# Antibody substitutions against a TonB C-terminal domain

The target is a TonB C-terminal domain-containing protein from Betaproteobacteria: MGSPGGSVITESSASGETVDGLRGYRLAIATQARRFKRYPAQAMASGWAGSAEIRIEIDSEGRPRATTVARSSGHESLDRAALTMIEAGALRARLPESLRGKAFAVVLPVVFNLDDE

The starting antibody Fv, numbered sequentially along each chain: VH: EVKLQESGGGLVQPGGSMKLSCVASGFDIEYSSMSWVRQSPEKGLEWVAEIRKSVLEYATHYAESVKGKFIISRDDSKSRLYLQMNSLRAEDTGIYYCVLHGLYKSPTPYWGQGTSVTVSS VL: DIQLTQSPAFMAASPGEKVTITCSVSSSVSSSFLHWYQQKSETSPKPWIYGASNLVSGVPVRFSGSGSGTSYSLTISSMEAEDAATYYCQQTDKYPLTFGGGTKLEIK

Modelled complex:
Amino acid sequence: MGSPGGSVITESSASGETVDGLRGYRLAIATQARRFKRYPAQAMASGWAGSAEIRIEIDSEGRPRATTVARSSGHESLDRAALTMIEAGALRARLPESLRGKAFAVVLPVVFNLDDE
Amino acid sequence: EVKLQESGGGLVQPGGSMKLSCVASGFDIEYSSMSWVRQSPEKGLEWVAEIRKSVLEYATHYAESVKGKFIISRDDSKSRLYLQMNSLRAEDTGIYYCVLHGLYKSPTPYWGQGTSVTVSS
Amino acid sequence: DIQLTQSPAFMAASPGEKVTITCSVSSSVSSSFLHWYQQKSETSPKPWIYGASNLVSGVPVRFSGSGSGTSYSLTISSMEAEDAATYYCQQTDKYPLTFGGGTKLEIK
């Protein structure tokens, strides 16, 4: 049985030009989000690291509507930072024409690694 | 626990102004978009205005019936949402609810108890 | 503006009876942005079903939601007295956000 949630277009459910649009948009979000990544100071001091997967839903008018943690990093502060950076990136990423007028979702990873700091 | 409490309603004459306030506790509203929804016996539930969260640049949207009359705003440092209502008319009468859109861990909205607004001479 | 038309506006049901309430949407919306509320006298609306089919935590499993595009429904498999309330659908896909006119459901 599939998810009982609402039906939005995803990379796994889309085909053709729409799949290419979703992949391009995910990259555009990641590119824009990079400068909004902030390692929480308490997490850094505590030695916390990990990765989160963030799902962002875009409504039919191109606006970020719902942003959720699809897979937790194991730390609330890291997950919150990931959500915020993905939303900021999504606000600034160019929406491909193939997605215009469609409600859809993309999933992005965010990695917090102390060695990169 | 998330809690929302509206205040500032009451009786006002047509043409008058009124400012509603909603105080939130149990979470940091910076991370949530917020709305006002009103209800009357004649029109049922009616979305009035929305203000997006900080990361979405506090963008605002209004129902056509209130554009130019109402101003939604927020003060995240005081954990408050506001609705400035101007040029009030009888059709603006109703119960006004503060609505907090779902948090990232809780997908459904939270509603306050409402504050009653009566526009009557 | 997207209009949501609920049917019926009023109905009564006996205990144990199956109840179906419909929400007709004037143009297609994503089911992820179609929601249902329950409201009892003198209280604020309560989220009941979100994204067309997902029950809010604490909602009895006798409730279900379905639909897509322009046609959505809320179903109670077996009516109980506590289910007497007014039910509203809402779309959040496009501004202005809009509600249905409500369906008042009474016991008996």

All structures and effects on binding here are computed, and none has been tested experimentally.

## Heavy-chain Y31T and Y104V, light-chain S32H and S53G

If you make these substitutions, predicted binding goes down. In the parent, heavy-chain Y31 and Y104 both lean on the target's helical R80, and Y104 also packs against L83 and hydrogen-bonds to E76. Smaller side chains probably cannot cover that surface, although the mutant has no reliable pose to check. Light-chain S32 only grazes the target, and S53 makes no lasting contact.

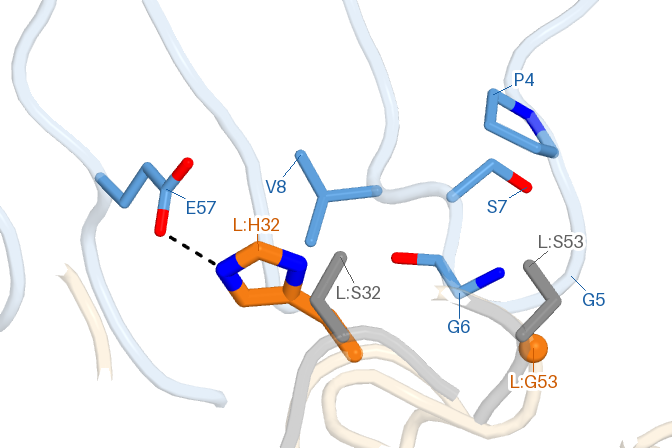
Light-chain S32H and S53G with target G6, S7, V8 and E57, showing old side chains in gray, new in orange and target residues in blue. Dashes in these pictures mark polar contacts in a single prediction; the text counts only contacts that most of the models share.

## Heavy-chain Y31H, light-chain Y95L

This pair is predicted to enhance affinity greatly, and becomes the parent. Light-chain L95 gives up the tyrosine's hydrogen bond to target R65 but keeps its backbone bond to E61 and its packing on R63. Heavy-chain H31 merely brushes R80 and T84. The benefit may lie elsewhere: light-chain S30, S32 and F33 all gain a hold on target V8, though light-chain S31 and T92 lose hydrogen bonds.

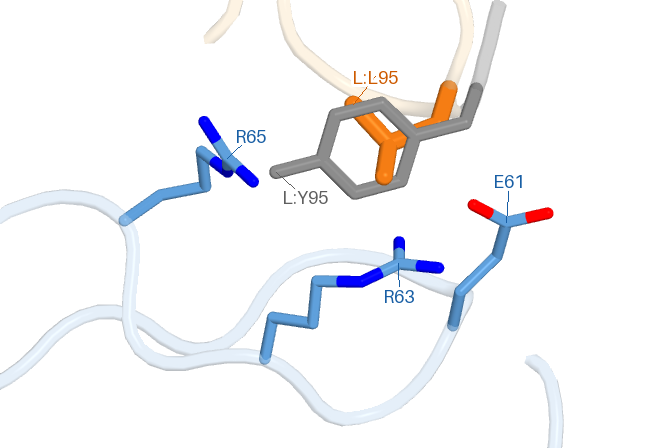
Light-chain Y95L with target E61, R63 and R65.

## Heavy-chain E50R and G102S, light-chain S32Y and L97G

The predicted change in binding is a large decrease, and no dependable pose emerges. Heavy-chain E50 forms a salt bridge with target R65, so arginine there would turn attraction into repulsion. That is my first suspect, but the mutant also alters light-chain S32, which bonds to the target's V8 backbone, and L97, beside R65.

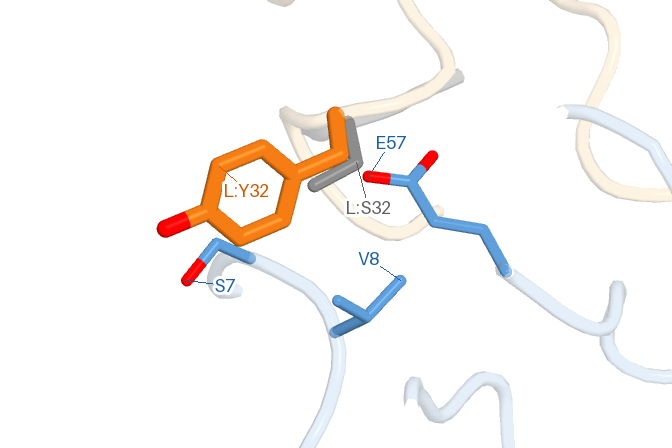
Light-chain S32Y overlaid on the parent's pose, with target S7, V8 and E57.

## Heavy-chain V55Y, light-chain S31T, F33M and K94Y

Modelling places this mutant far below the parent, with its position on the target unresolved. Heavy-chain V55 nestles against the target's helical T84, E87 and A88, where tyrosine may be too large. Light-chain F33 spreads across target V8, E57, I58, D59, R65 and A103, a surface that flexible methionine may cover poorly. Light-chain S31 and K94 also occupy contact positions.

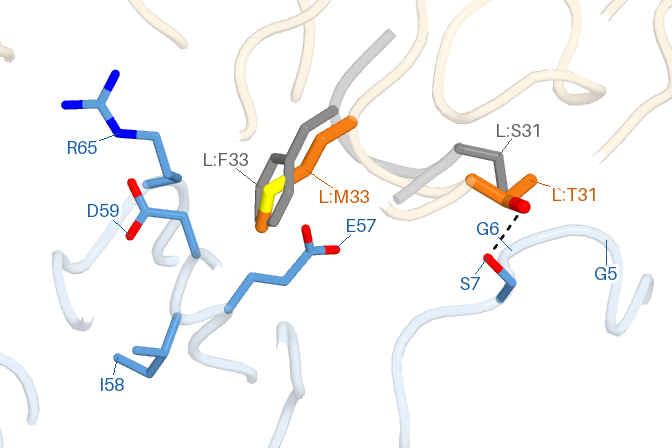
Light-chain F33M and S31T with target G6, S7, E57, I58, D59 and R65.

## Light-chain S28H, S31T, T92I and L95K

For predicted binding, these substitutions are very harmful, and they leave no trustworthy pose. Lysine at light-chain 95 would put positive charge against target R63, where leucine packs. Light-chain S31 hydrogen-bonds to the target's G6 and S7 backbone, and a branched threonine might disturb that fit. The other two positions hardly reach the target.

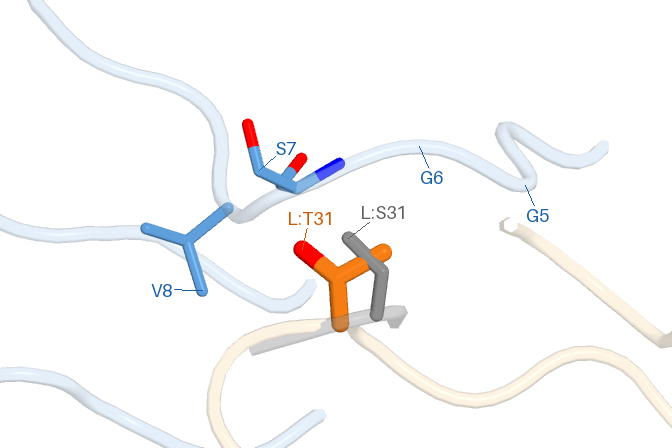
Light-chain S31T overlaid on the parent's pose, with target G5, G6, S7 and V8.

## Heavy-chain L56F, light-chain S30R

With this pair installed, the parent is expected to remain much the better binder. Heavy-chain L56 rests on target E87, while light-chain S30 hydrogen-bonds to the backbone of G6 and V8. Both replacements are bulkier and could crowd these contacts, but without a settled pose I cannot say which matters.

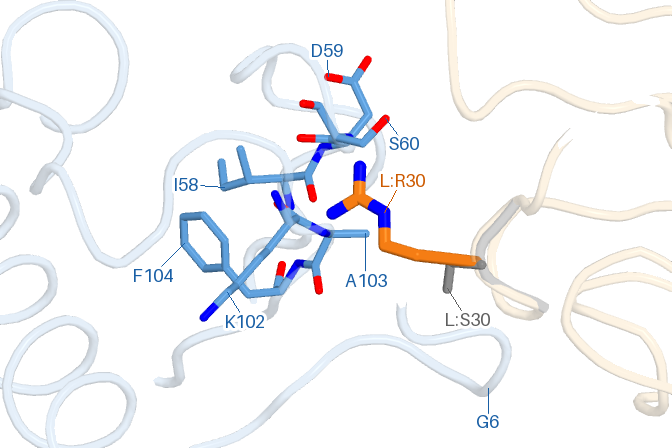
Light-chain S30R overlaid on the parent's pose, with target G6, D59, S60 and A103.

## Heavy-chain L56R, light-chain S32R and F33M

Make these substitutions and predicted binding falls steeply. The arginines might seem suited to the nearby target glutamates, E87 and E57, but no convincing pose supports either pairing. The mutant also gives up leucine packing on E87, the serine that bonds to V8 and the broad aromatic contact of light-chain F33.

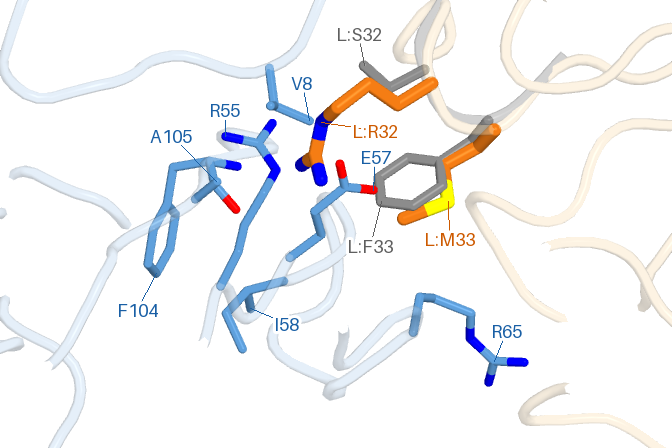
Light-chain F33M and S32R overlaid on the parent's pose, with target V8, R55, E57 and R65.

## Light-chain S30T and S32T

Compared with the parent, this mutant is predicted to lose much of its affinity. T32 keeps the hydrogen bond to the target's V8 backbone and adds packing there. T30 packs against S7, V8 and A103 but loses the serine's backbone bonds to G6 and V8. Those bonds may be worth more than the new packing in this parent.

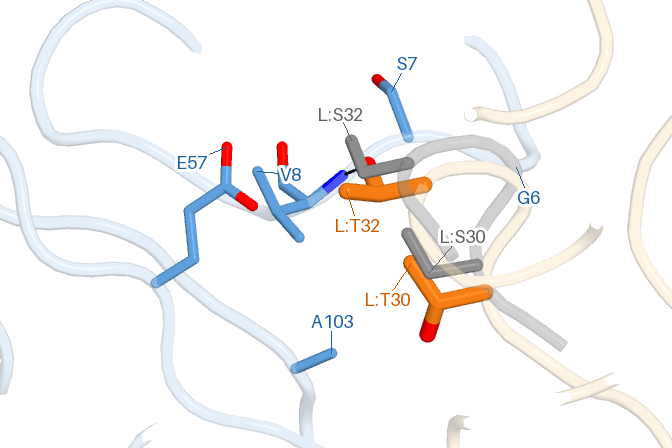
Light-chain S30T and S32T with target G6, S7, V8, E57 and A103.

## Heavy-chain R52N and E57T

The computed effect on binding is a large drop, with no reliable pose. Heavy-chain R52 hydrogen-bonds to the target's P64 backbone, and heavy-chain E57 packs on L91 and pairs with R92. The shorter replacements probably reach neither site. Removing the like-charge pairing of R52 with target R65 apparently does not compensate.

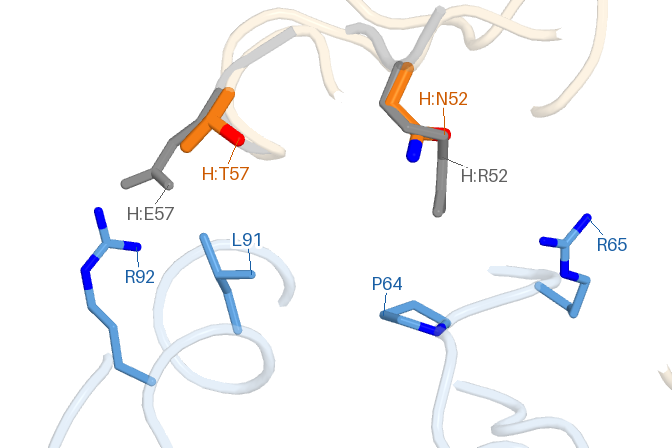
Heavy-chain E57T and R52N overlaid with target P64, R65, L91 and R92.

## Light-chain S31A, F33S and D93T

In predicted affinity, this mutant ranks below the parent. A31 lets go of the target's G6 and S7, S33 only skims E57 and A66, and T93 loses the aspartate's hydrogen bonds to S60. Light-chain S30 and S32 also release the target backbone. New contacts, including light-chain S30 with target E57 and heavy-chain H61 with R63, seem insufficient to replace that grip.

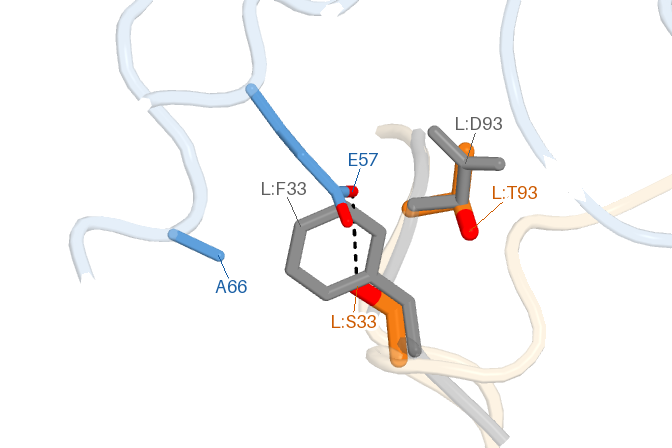
Light-chain F33S and D93T with target E57 and A66, the old binder overlaid on the new pose.

## Heavy-chain L56G, light-chain F33W

For modelled binding, this pair is strongly detrimental, and the pose is uncertain. Glycine removes the side chain that packs on target E87 and may loosen CDR-H2. Tryptophan keeps light-chain 33 aromatic, but its larger ring may not fit against the target's E57, I58 and R65.

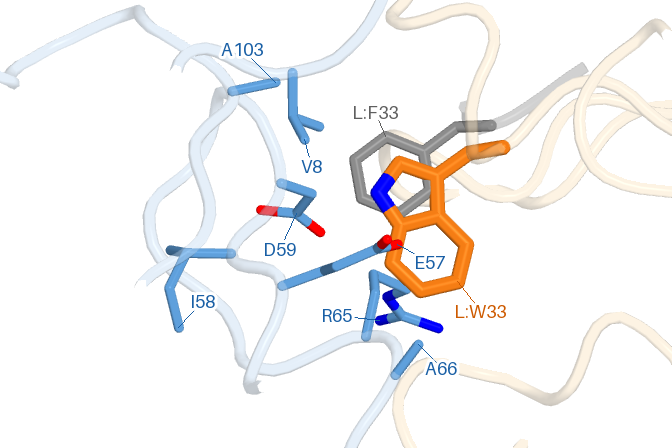
Light-chain F33W overlaid on the parent's pose, with target V8, E57, I58, D59 and R65.

## Heavy-chain G102S, light-chain S32L and L97W

With these substitutions in place, the parent is predicted to be far outperformed, and the mutant replaces it. Light-chain L32 trades a hydrogen bond for packing on target V8, E57 and F104. Light-chain W97 packs against R65, which leucine scarcely reached; an indole suits arginine's flat, charged end. Heavy-chain 102 has no stable contact before or after. The added packing plausibly outweighs the hydrogen bonds that light-chain S30 and S31 lose, though no single substitution can be credited.

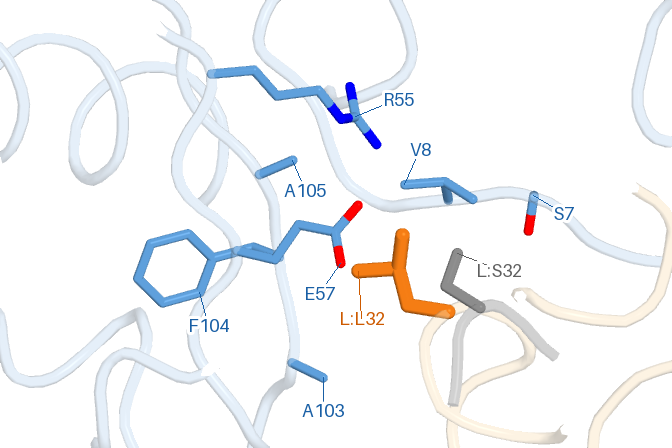
Light-chain S32L with target V8, R55, E57 and F104.

## Heavy-chain E57G, light-chain F33I and G51S

If you introduce these, expected binding goes sharply down. Heavy-chain G57 abandons both target L91 and the salt bridge to R92. Light-chain I33 retains only a glancing contact with A103, while light-chain 51 remains uninvolved. Anchors on both the target's helix and its strands go together, which probably explains the loss.

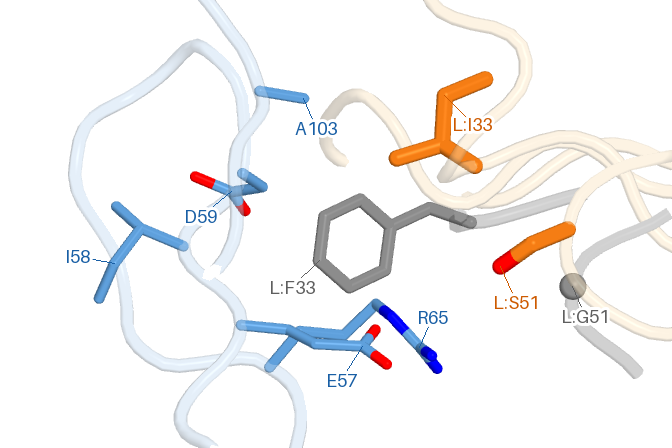
Light-chain F33I and G51S with target E57, I58, D59, R65 and A103.

## Heavy-chain I29F, L103S, K105P and T108Q

This set is predicted to improve affinity over the parent, and is carried forward. None of the old side chains holds a steady contact, and of the new ones only S103 does, hydrogen-bonding to the backbone of the target's strand residue T67. Heavy-chain Y104 leaves E76 and also bonds to T67, backbone to backbone, while light-chain D93 gains a similar bond to S60. CDR-H3 seems to settle against the strand, perhaps helped by proline's rigidity.

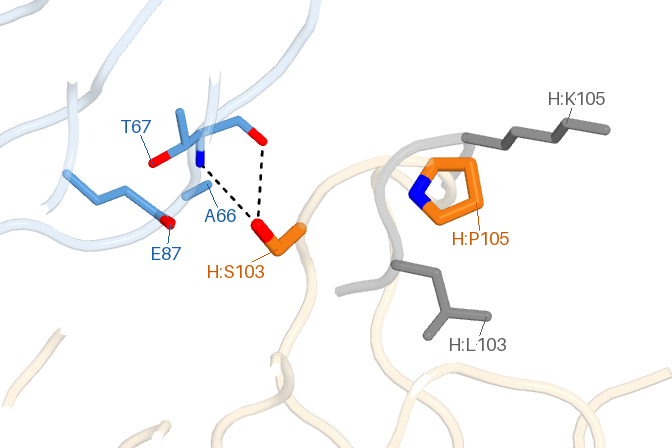
Heavy-chain L103S and K105P with target A66, T67 and E87, the old binder overlaid on the new pose.

## Heavy-chain R52Y and S103G, light-chain L32S

The predicted result is a large decrease in binding. Heavy-chain Y52 hydrogen-bonds to target R65 and avoids the like charges, but loses the P64 backbone. Heavy-chain G103 drops the bond to T67. Light-chain S32 bonds to S7 instead of packing on V8, E57 and F104, and contacts with L91 and S60 also diminish. The new hydrogen bonds appear to be poor compensation.

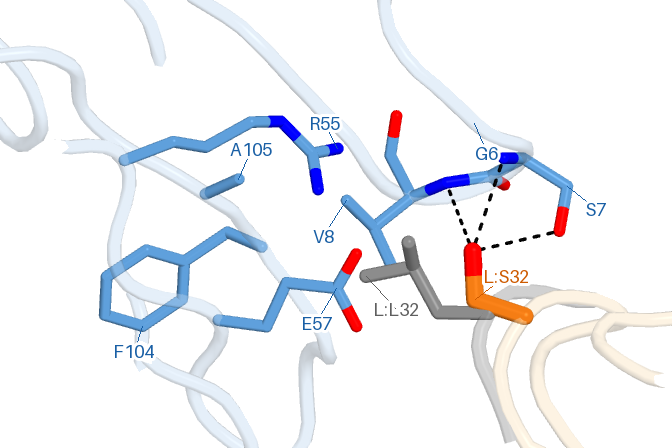
Light-chain L32S with target S7, V8, E57 and F104.

## Heavy-chain D28N and L56R, light-chain L32K and F33Y

The calculations put this mutant well below the parent, without a credible pose. Positive charges replace leucines that pack on the target, heavy-chain L56 on E87 and L91, and light-chain L32 on V8, E57 and F104. Light-chain Y33 adds a hydroxyl that may be hard to accommodate. Heavy-chain D28 only brushes target R80.

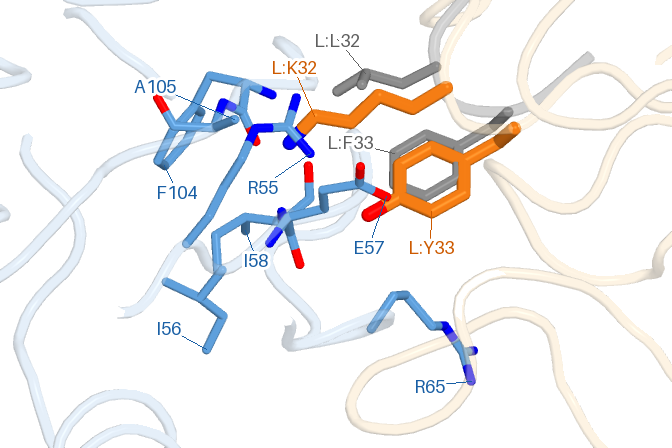
Light-chain F33Y and L32K overlaid on the parent's pose, with target R55, E57, I58, R65 and F104.

## The resulting design

The best design carries heavy-chain I29F, Y31H, G102S, L103S, K105P and T108Q, with light-chain S32L, Y95L and L97W. It is predicted to bind far better than the start, through a confidently modelled interface.

Its sequence is: VH: EVKLQESGGGLVQPGGSMKLSCVASGFDFEHSSMSWVRQSPEKGLEWVAEIRKSVLEYATHYAESVKGKFIISRDDSKSRLYLQMNSLRAEDTGIYYCVLHSSYPSPQPYWGQGTSVTVSS VL: DIQLTQSPAFMAASPGEKVTITCSVSSSVSSLFLHWYQQKSETSPKPWIYGASNLVSGVPVRFSGSGSGTSYSLTISSMEAEDAATYYCQQTDKLPWTFGGGTKLEIK

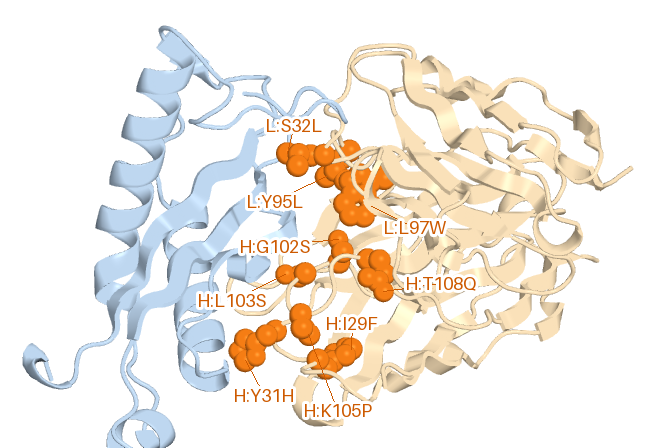
The final complex, with the target pale blue, the binder pale orange and side chains changed from the start as orange spheres.

## What this target wants

The predictions favor surrounding target R65 with an acid, heavy-chain E50, and aromatic rings, light-chain F33 and W97. They favor leucine at light-chain 32 against V8 and F104, and at light-chain 95 against R63.

On the target's helical surface, they favor complementary charges, heavy-chain K53 for E87 and heavy-chain E57 for R92, with aliphatic V55 and L56 between them and heavy-chain Y104 over R80 and L83. Exposed target backbone suits polar partners: heavy-chain R52 at P64, heavy-chain S103 at T67 and light-chain D93 at S60.

Every mutant replacing light-chain F33 or heavy-chain L56 fares worse in the models. The predictions also argue against shortening heavy-chain E57 or placing more positive charge beside target R63 and R65. Because substitutions always come in groups here, each of these preferences remains an inference.